Scientist: The target is an EVE domain-containing protein from the Terrabacteria group, possibly just one domain of it: MAYWLMKTEPNEYSYDNLVNEGITVWDGISNALALKYLRTMKIGDTALIYHTGKERKIVGTAEIVSLPYPNPTLDDPKLLVIQVKVGNRICNPIHLKQIKQDEYFAGFDLVKLPRLSIVPVSVPYWQRLQEMANG

The starting nanobody, numbered sequentially along its chain, is: QVQLQESGGGLVQAGGSLRLSCAASGRTSGIYAMGWFRQAPGTEREFVAAIILIFGSAYYADSVKGRFTISIDKAKNTVYLQMNSLKPEDTAVYYCAAKVGGISASGYDYWGQGTQVTVSS

The two are predicted to dock like this:
């Protein structure tokens, strides 16, 4: 099982939208590195949902429920999508500022690569983030 | 550009079953997902079930899990909601909805007119 962080602009698609819909297709990824990570996702992987823009916070979880596949509405087979189902809302959202202020995360791609919309989350980072969400 | 027509609603005794149908017509090739929502008087519309057309991945609200089953007949562009073990609290207008974008759209884009389900005690 792997852990991911997946970014969305909440004015376009928020965690509340995912709660209200239950399951959706994560589309709109065009960055090559993000697509590379998407190709490695497996069913059962966990995603942290991150709200971009003014919020800049981790707000909840989702589960990966398909393998990646070409977007059926586009003619470019490199543009992949994946299916996700809603997980659990995080009661104490984790703000990017908290992560940046914590030296533990200095190597974390959320900090190092702010434009990357799919970010791998190592087990140590996952555990630390879970501690922050509970504290 | 997408039209949704629900059918199958009605009056049923508690413990009974109903099967709702929702036929999609128009420009259906771009539909990613179809779902069922419901609204009782004085409440907000709430999610019931959804299915992603590719692979048939489904998700259910906790209140209906184990009792309701969503399915799709892709050849007919029709989604079904099999509703078993019905309870009075399932009484609502049930709406079919279709989504033509994933997270690139902010919600379900097309909605049916609704079909009344009434579960008597």

All structures here come from modelling, and effects on binding are predicted from them rather than measured.

What happens with S to R at position 57 and Y to F at position 59 in the binder's CDR2, plus I to L at position 103 in CDR3?

Colleague: The predicted effect is strongly negative, and no reliable pose emerges. Originally, S57 hydrogen-bonds to target Q83, Y59 lies against target G22, I23, K85 and V86, and I103 against target Y13 and W26. No single mutation can be blamed. We keep the starting design.

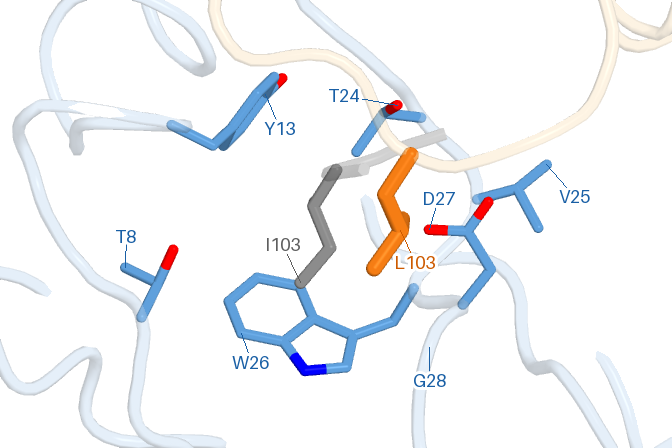
I to L at position 103, overlaid on the earlier pose near Y13 and W26, with the old side chain gray, the new orange and target residues blue. Throughout, dashed lines are the polar contacts of just the one model drawn; the description keeps to bonds found in a majority of the models.

Scientist: And A to V at position 50, in CDR2?

Colleague: Its predicted effect is also strongly negative. Alanine only grazes target E21 and I23. Valine settles against I23, but binder I52 loses target T24 and V25, and binder Y32 its hydrogen bond to target D27. The extra bulk may displace its neighbours.

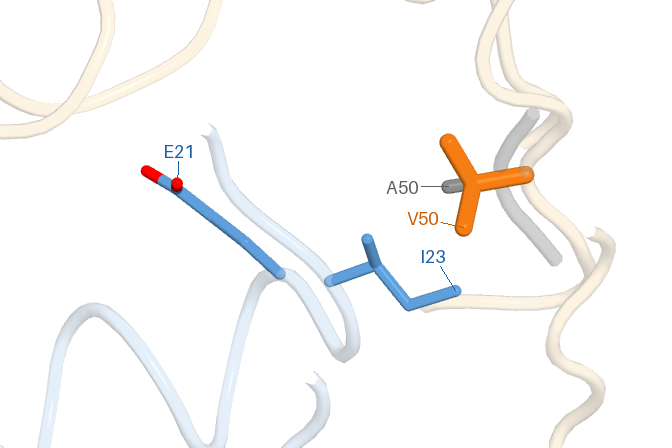
A to V at position 50, beside target E21 and I23.

Scientist: What about G to S at position 102, in CDR3?

Colleague: The predicted effect is sharply negative, with no dependable pose. Glycine's backbone hydrogen-bonds to target D27, perhaps in a conformation that a side chain hinders.

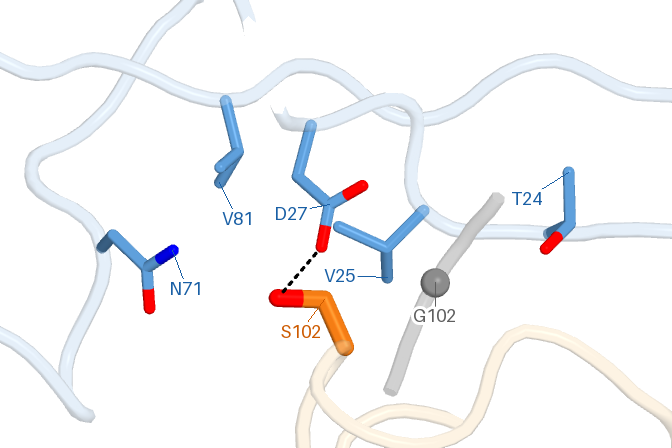
G to S at position 102, near target V25 and D27.

Scientist: How does I to L at position 54, in CDR2, fare?

Colleague: It has a strongly negative predicted effect. Isoleucine rests on target Y69 while its backbone bonds to target Q83. Leucine, equally hydrophobic, yields no trustworthy pose, so shape may matter.

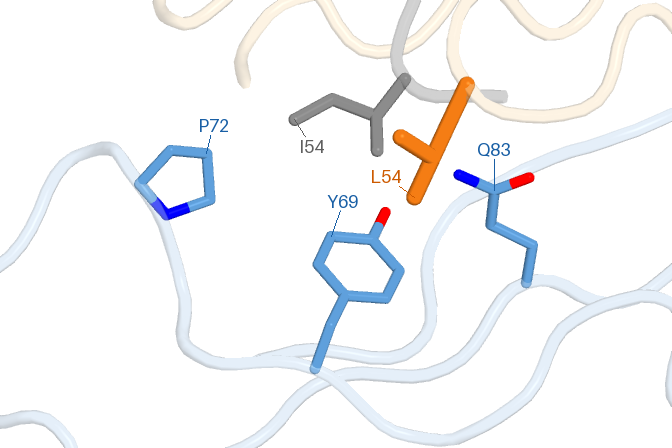
I to L at position 54, near target Y69, P72 and Q83.

Scientist: And G to I at position 102?

Colleague: The predicted effect is heavily negative, and the pose is uncertain. As with serine, the side chain may disrupt the backbone's approach to target D27.

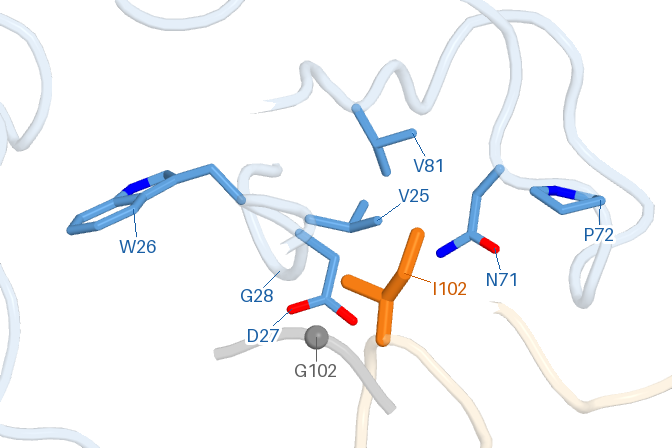
G to I at position 102, overlaid on the earlier pose near target V25, W26 and D27.

Scientist: What about I to T at position 54?

Colleague: The predicted effect is about neutral. Threonine keeps both the packing on target Y69 and the backbone bond to Q83. Like isoleucine, and unlike leucine, it branches at the beta carbon, which may be what fits here. We retain I54.

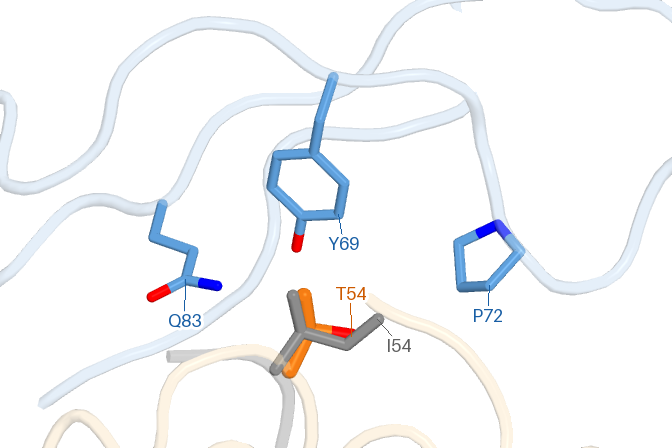
I to T at position 54, near target Y69, P72 and Q83.

Scientist: What does Y to Q at position 32, in CDR1, do?

Colleague: Here the predicted effect is positive, and this becomes the working design. Tyrosine touches target V25, D27, P72 and T73, with hydrogen bonds to D27 and N71. Glutamine keeps only V25, while binder S106 gains target N17. Those contacts don't readily explain the improvement.

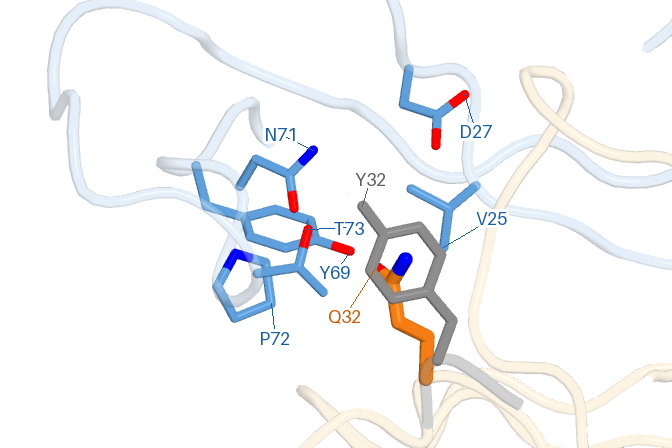
Y to Q at position 32, near target V25, D27, N71 and P72.

Scientist: From there, G to E at position 107, in CDR3?

Colleague: The predicted effect is strongly negative, with no convincing pose. Glycine's backbone hydrogen-bonds to target E21, so glutamate probably brings both crowding and charge repulsion.

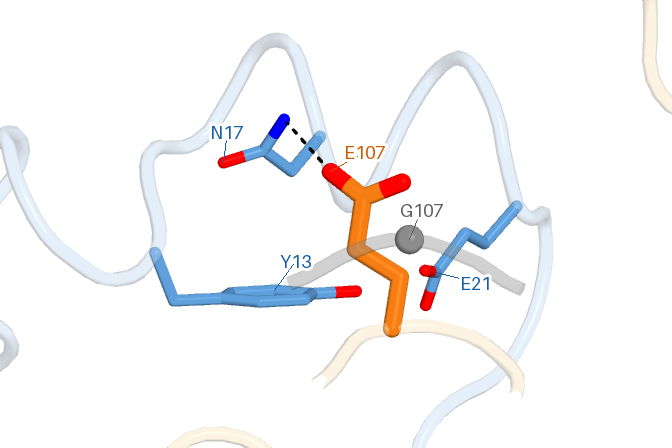
G to E at position 107, near target Y13, N17 and E21.

Scientist: And next door, Y to H at position 108?

Colleague: That gives a negative predicted effect. Tyrosine lies against target E21, whereas the smaller histidine finds no lasting contact. Binder D109 ends up near the like-charged E21, and binder I54 loses its backbone bond to target Q83.

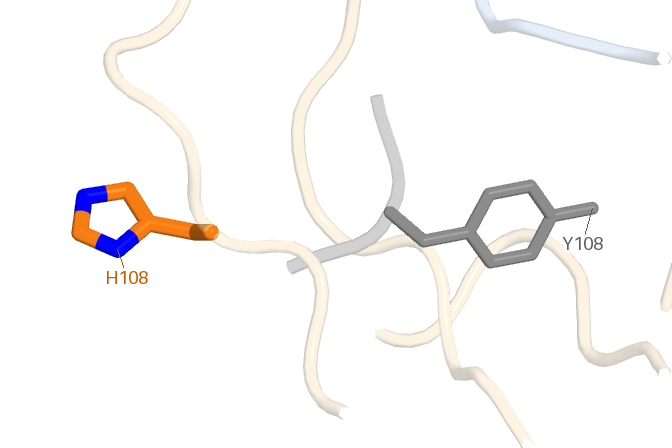
Y to H at position 108, with the old binder overlaid on the new pose and no target residue close enough to draw.

Scientist: How about S to P at position 106, also in CDR3?

Colleague: The predicted effect is positive, so proline joins Q32 in the working design. Serine touches target N17, while proline sits against target Y13, an aromatic partner suited to its ring. It may also stiffen the loop. Binder Q32 gains hydrogen bonds to target Y69 and Q83, and framework F37 reaches target E21, although binder I52 leaves target I23, T24 and V25.

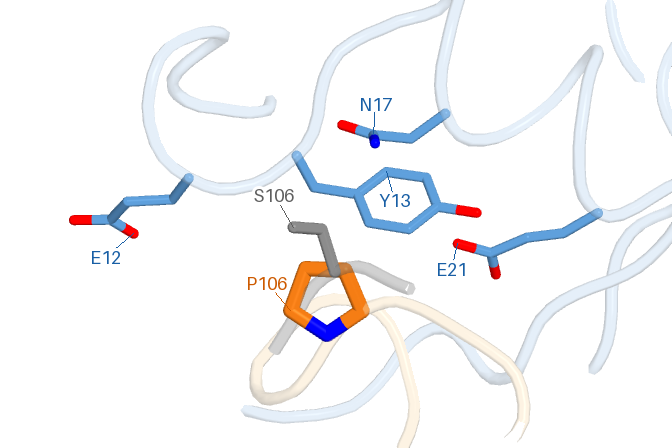
S to P at position 106, near target Y13 and N17.

Scientist: Then Y to F at position 108?

Colleague: For that one, the predicted effect is strongly negative. In the working design, tyrosine both packs on target E21 and hydrogen-bonds to its backbone. Phenylalanine touches target I23 instead, and binder Q32 loses its bond to target Q83. The hydroxyl probably anchors the ring.

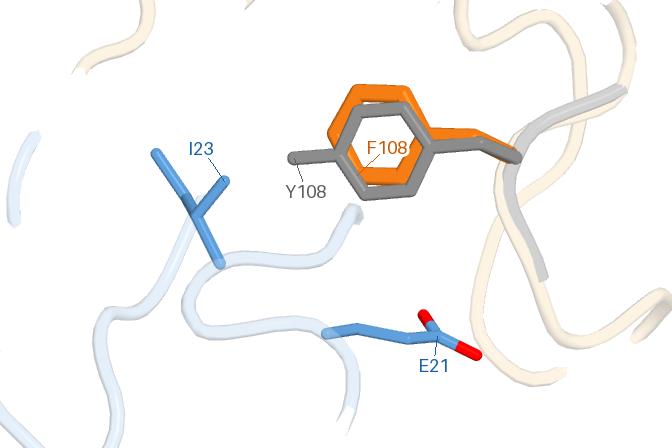
Y to F at position 108, beside target E21 and I23.

Scientist: What about I to E at position 103?

Colleague: Its predicted effect is severely negative, leaving no reliable pose. Isoleucine nestles against target Y13 and W26, with backbone bonds to target V25 and D27. A charge probably sits poorly between those aromatic rings and near the acidic D27.

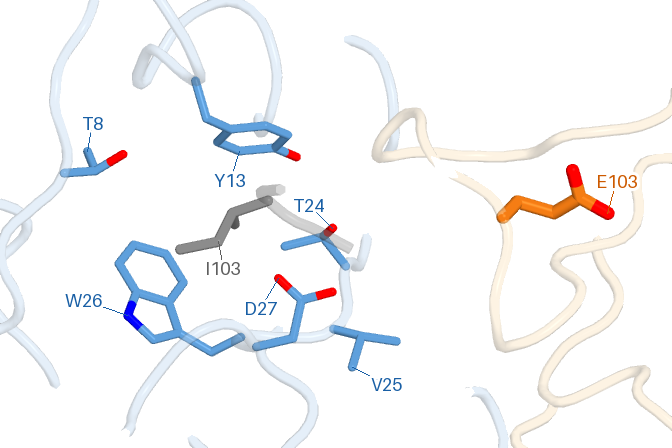
I to E at position 103, overlaid on the earlier pose near target Y13, W26 and D27.

Scientist: Suppose we combine Q to Y at position 32, A to V at position 50 and I to A at position 52?

Colleague: Together their predicted effect is positive, making this the working design. The pose shifts. Y32 gives up glutamine's contacts with target Y69 and P72, lying on T24, V25 and Q83 and bonding to the V25 backbone. V50 adds target G22 to I23. A52 only brushes target I23 and Q83, where isoleucine pressed on V65 and Q83. Binder F47, F55 and S57 gain target N20, I43 and V65, respectively.

Valine alone was unfavorable earlier, so shrinking position 52 may make room for it, but no mutation's contribution is isolated.

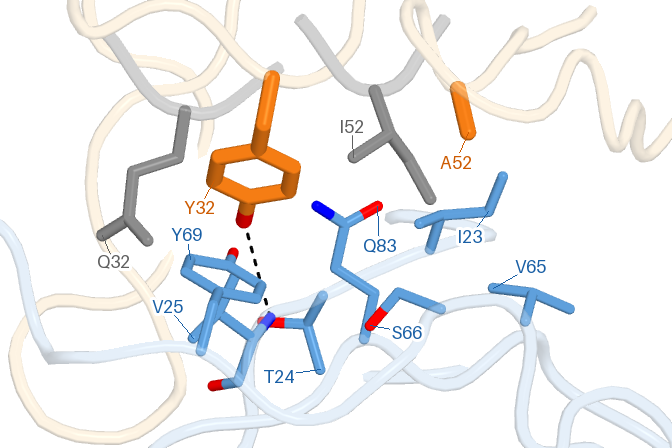
Q to Y at position 32 and I to A at position 52, near target T24, V25, V65 and Q83.

Scientist: And F to N at position 55, in CDR2?

Colleague: The predicted effect is essentially neutral, so F55 stays. Asparagine trades packing on target I43 and S66 for a hydrogen bond to the target's V65 backbone. Binder I54 picks up target S66 and binder S57 bonds to target K85, which may compensate.

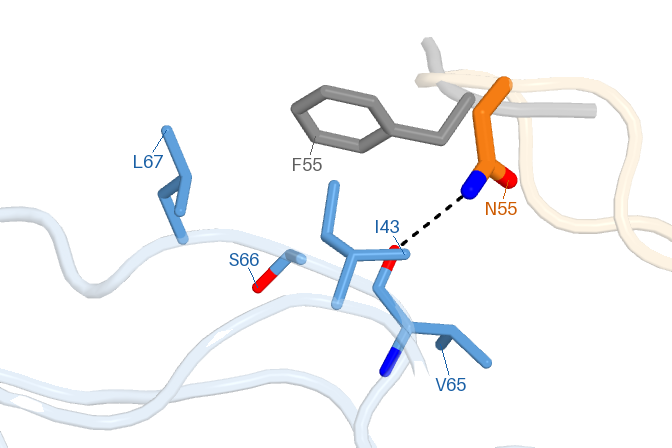
F to N at position 55, near target I43, V65 and S66.

Scientist: What about F to L at position 55?

Colleague: Again the predicted effect is roughly neutral, and we keep F55. Leucine holds target I43 but loses S66, suggesting that an aromatic ring is optional here.

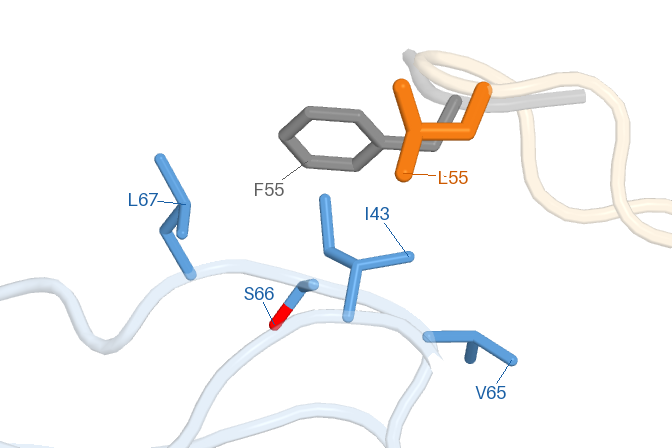
F to L at position 55, near target I43 and S66.

Scientist: How does I to F at position 103 do?

Colleague: The predicted effect is negative. Phenylalanine retains target Y13, W26 and the V25 backbone pairing, and adds contact with D27 and a backbone bond to T24. The contacts don't explain the decline, though the larger ring may fit less comfortably.

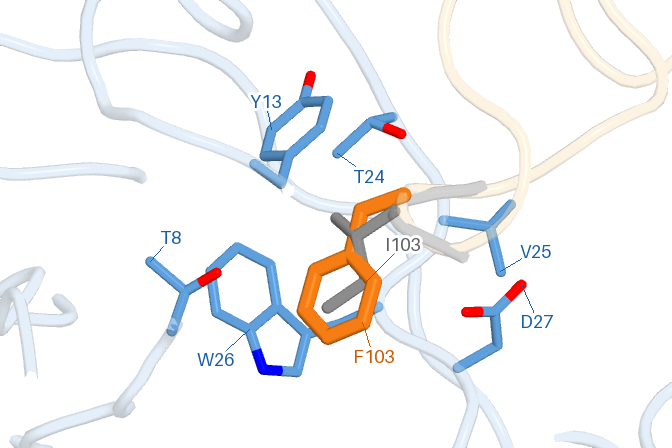
I to F at position 103, near target Y13, V25, W26 and D27.

Scientist: And Y to R at position 108?

Colleague: It carries a strongly negative predicted effect. Despite its opposite charge, arginine loses tyrosine's hold on target E21 and finds no stable partner. As with histidine, binder D109 comes close to E21. Binder P106 also leaves target Y13, and binder Y32 and A58 lose their bonds to target V25 and K85.

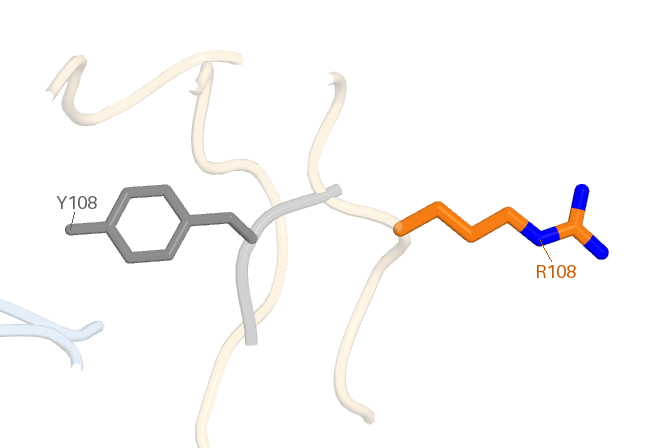
Y to R at position 108, with the old binder overlaid on the new pose and no target residue close enough to draw.

Scientist: What about A to I at position 52, A to T at position 58 and, in CDR3, K to D at position 99?

Colleague: The combined predicted effect is strongly negative, and the pose is different. K99's salt bridge to target E21 and packing on T24 disappear, with D99 pairing with target K100 instead. T58 lacks alanine's backbone bond to target K85, and I52 merely grazes target A106. Reversing the charge beside E21 is a plausible cause, but it isn't isolated.

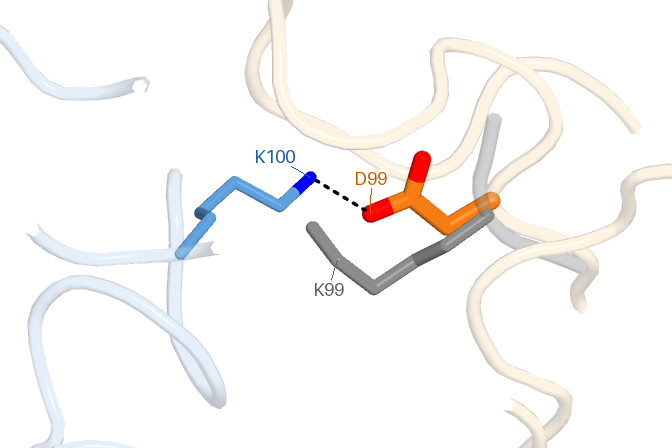
K to D at position 99, near target K100, with the old binder overlaid on the new pose.

Scientist: Which design is best overall?

Colleague: The working design with Y32, V50, A52 and P106. Its modelled interface is confident, and it is predicted to be far better than the start: QVQLQESGGGLVQAGGSLRLSCAASGRTSGIYAMGWFRQAPGTEREFVAVIALIFGSAYYADSVKGRFTISIDKAKNTVYLQMNSLKPEDTAVYYCAAKVGGISAPGYDYWGQGTQVTVSS

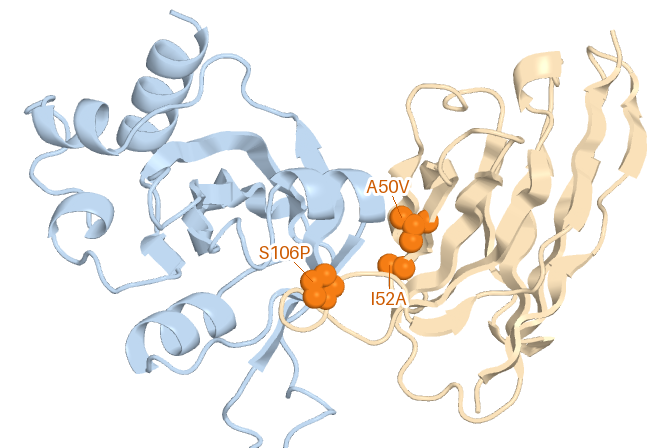
The final complex, with the target pale blue, the binder pale orange and side chains that differ from the start as orange spheres.

Scientist: So what does this target want from a binder?

Colleague: The predictions favor a binder that surrounds target E21, using lysine at 99 for a salt bridge, glycine at 107 for a backbone bond and tyrosine at 108 for its ring and hydroxyl. Target Y13 and W26 suit the hydrophobic I103, with P106 also against Y13, while I103's backbone pairs with target V25 and binder S104 bonds to target D27.

Along the target's G22 to V25 stretch, they favor Y32 and V50 in combination with a small A52. Binder A58 and Y59 hold the strand around target K85. Position 55 is permissive, and in the earlier pose position 54 accepts either beta-branched residue tried.

They argue against replacing G102, G107 or Y108, putting an acid or a large ring at 103, using leucine at 54, or enlarging position 50 on its own.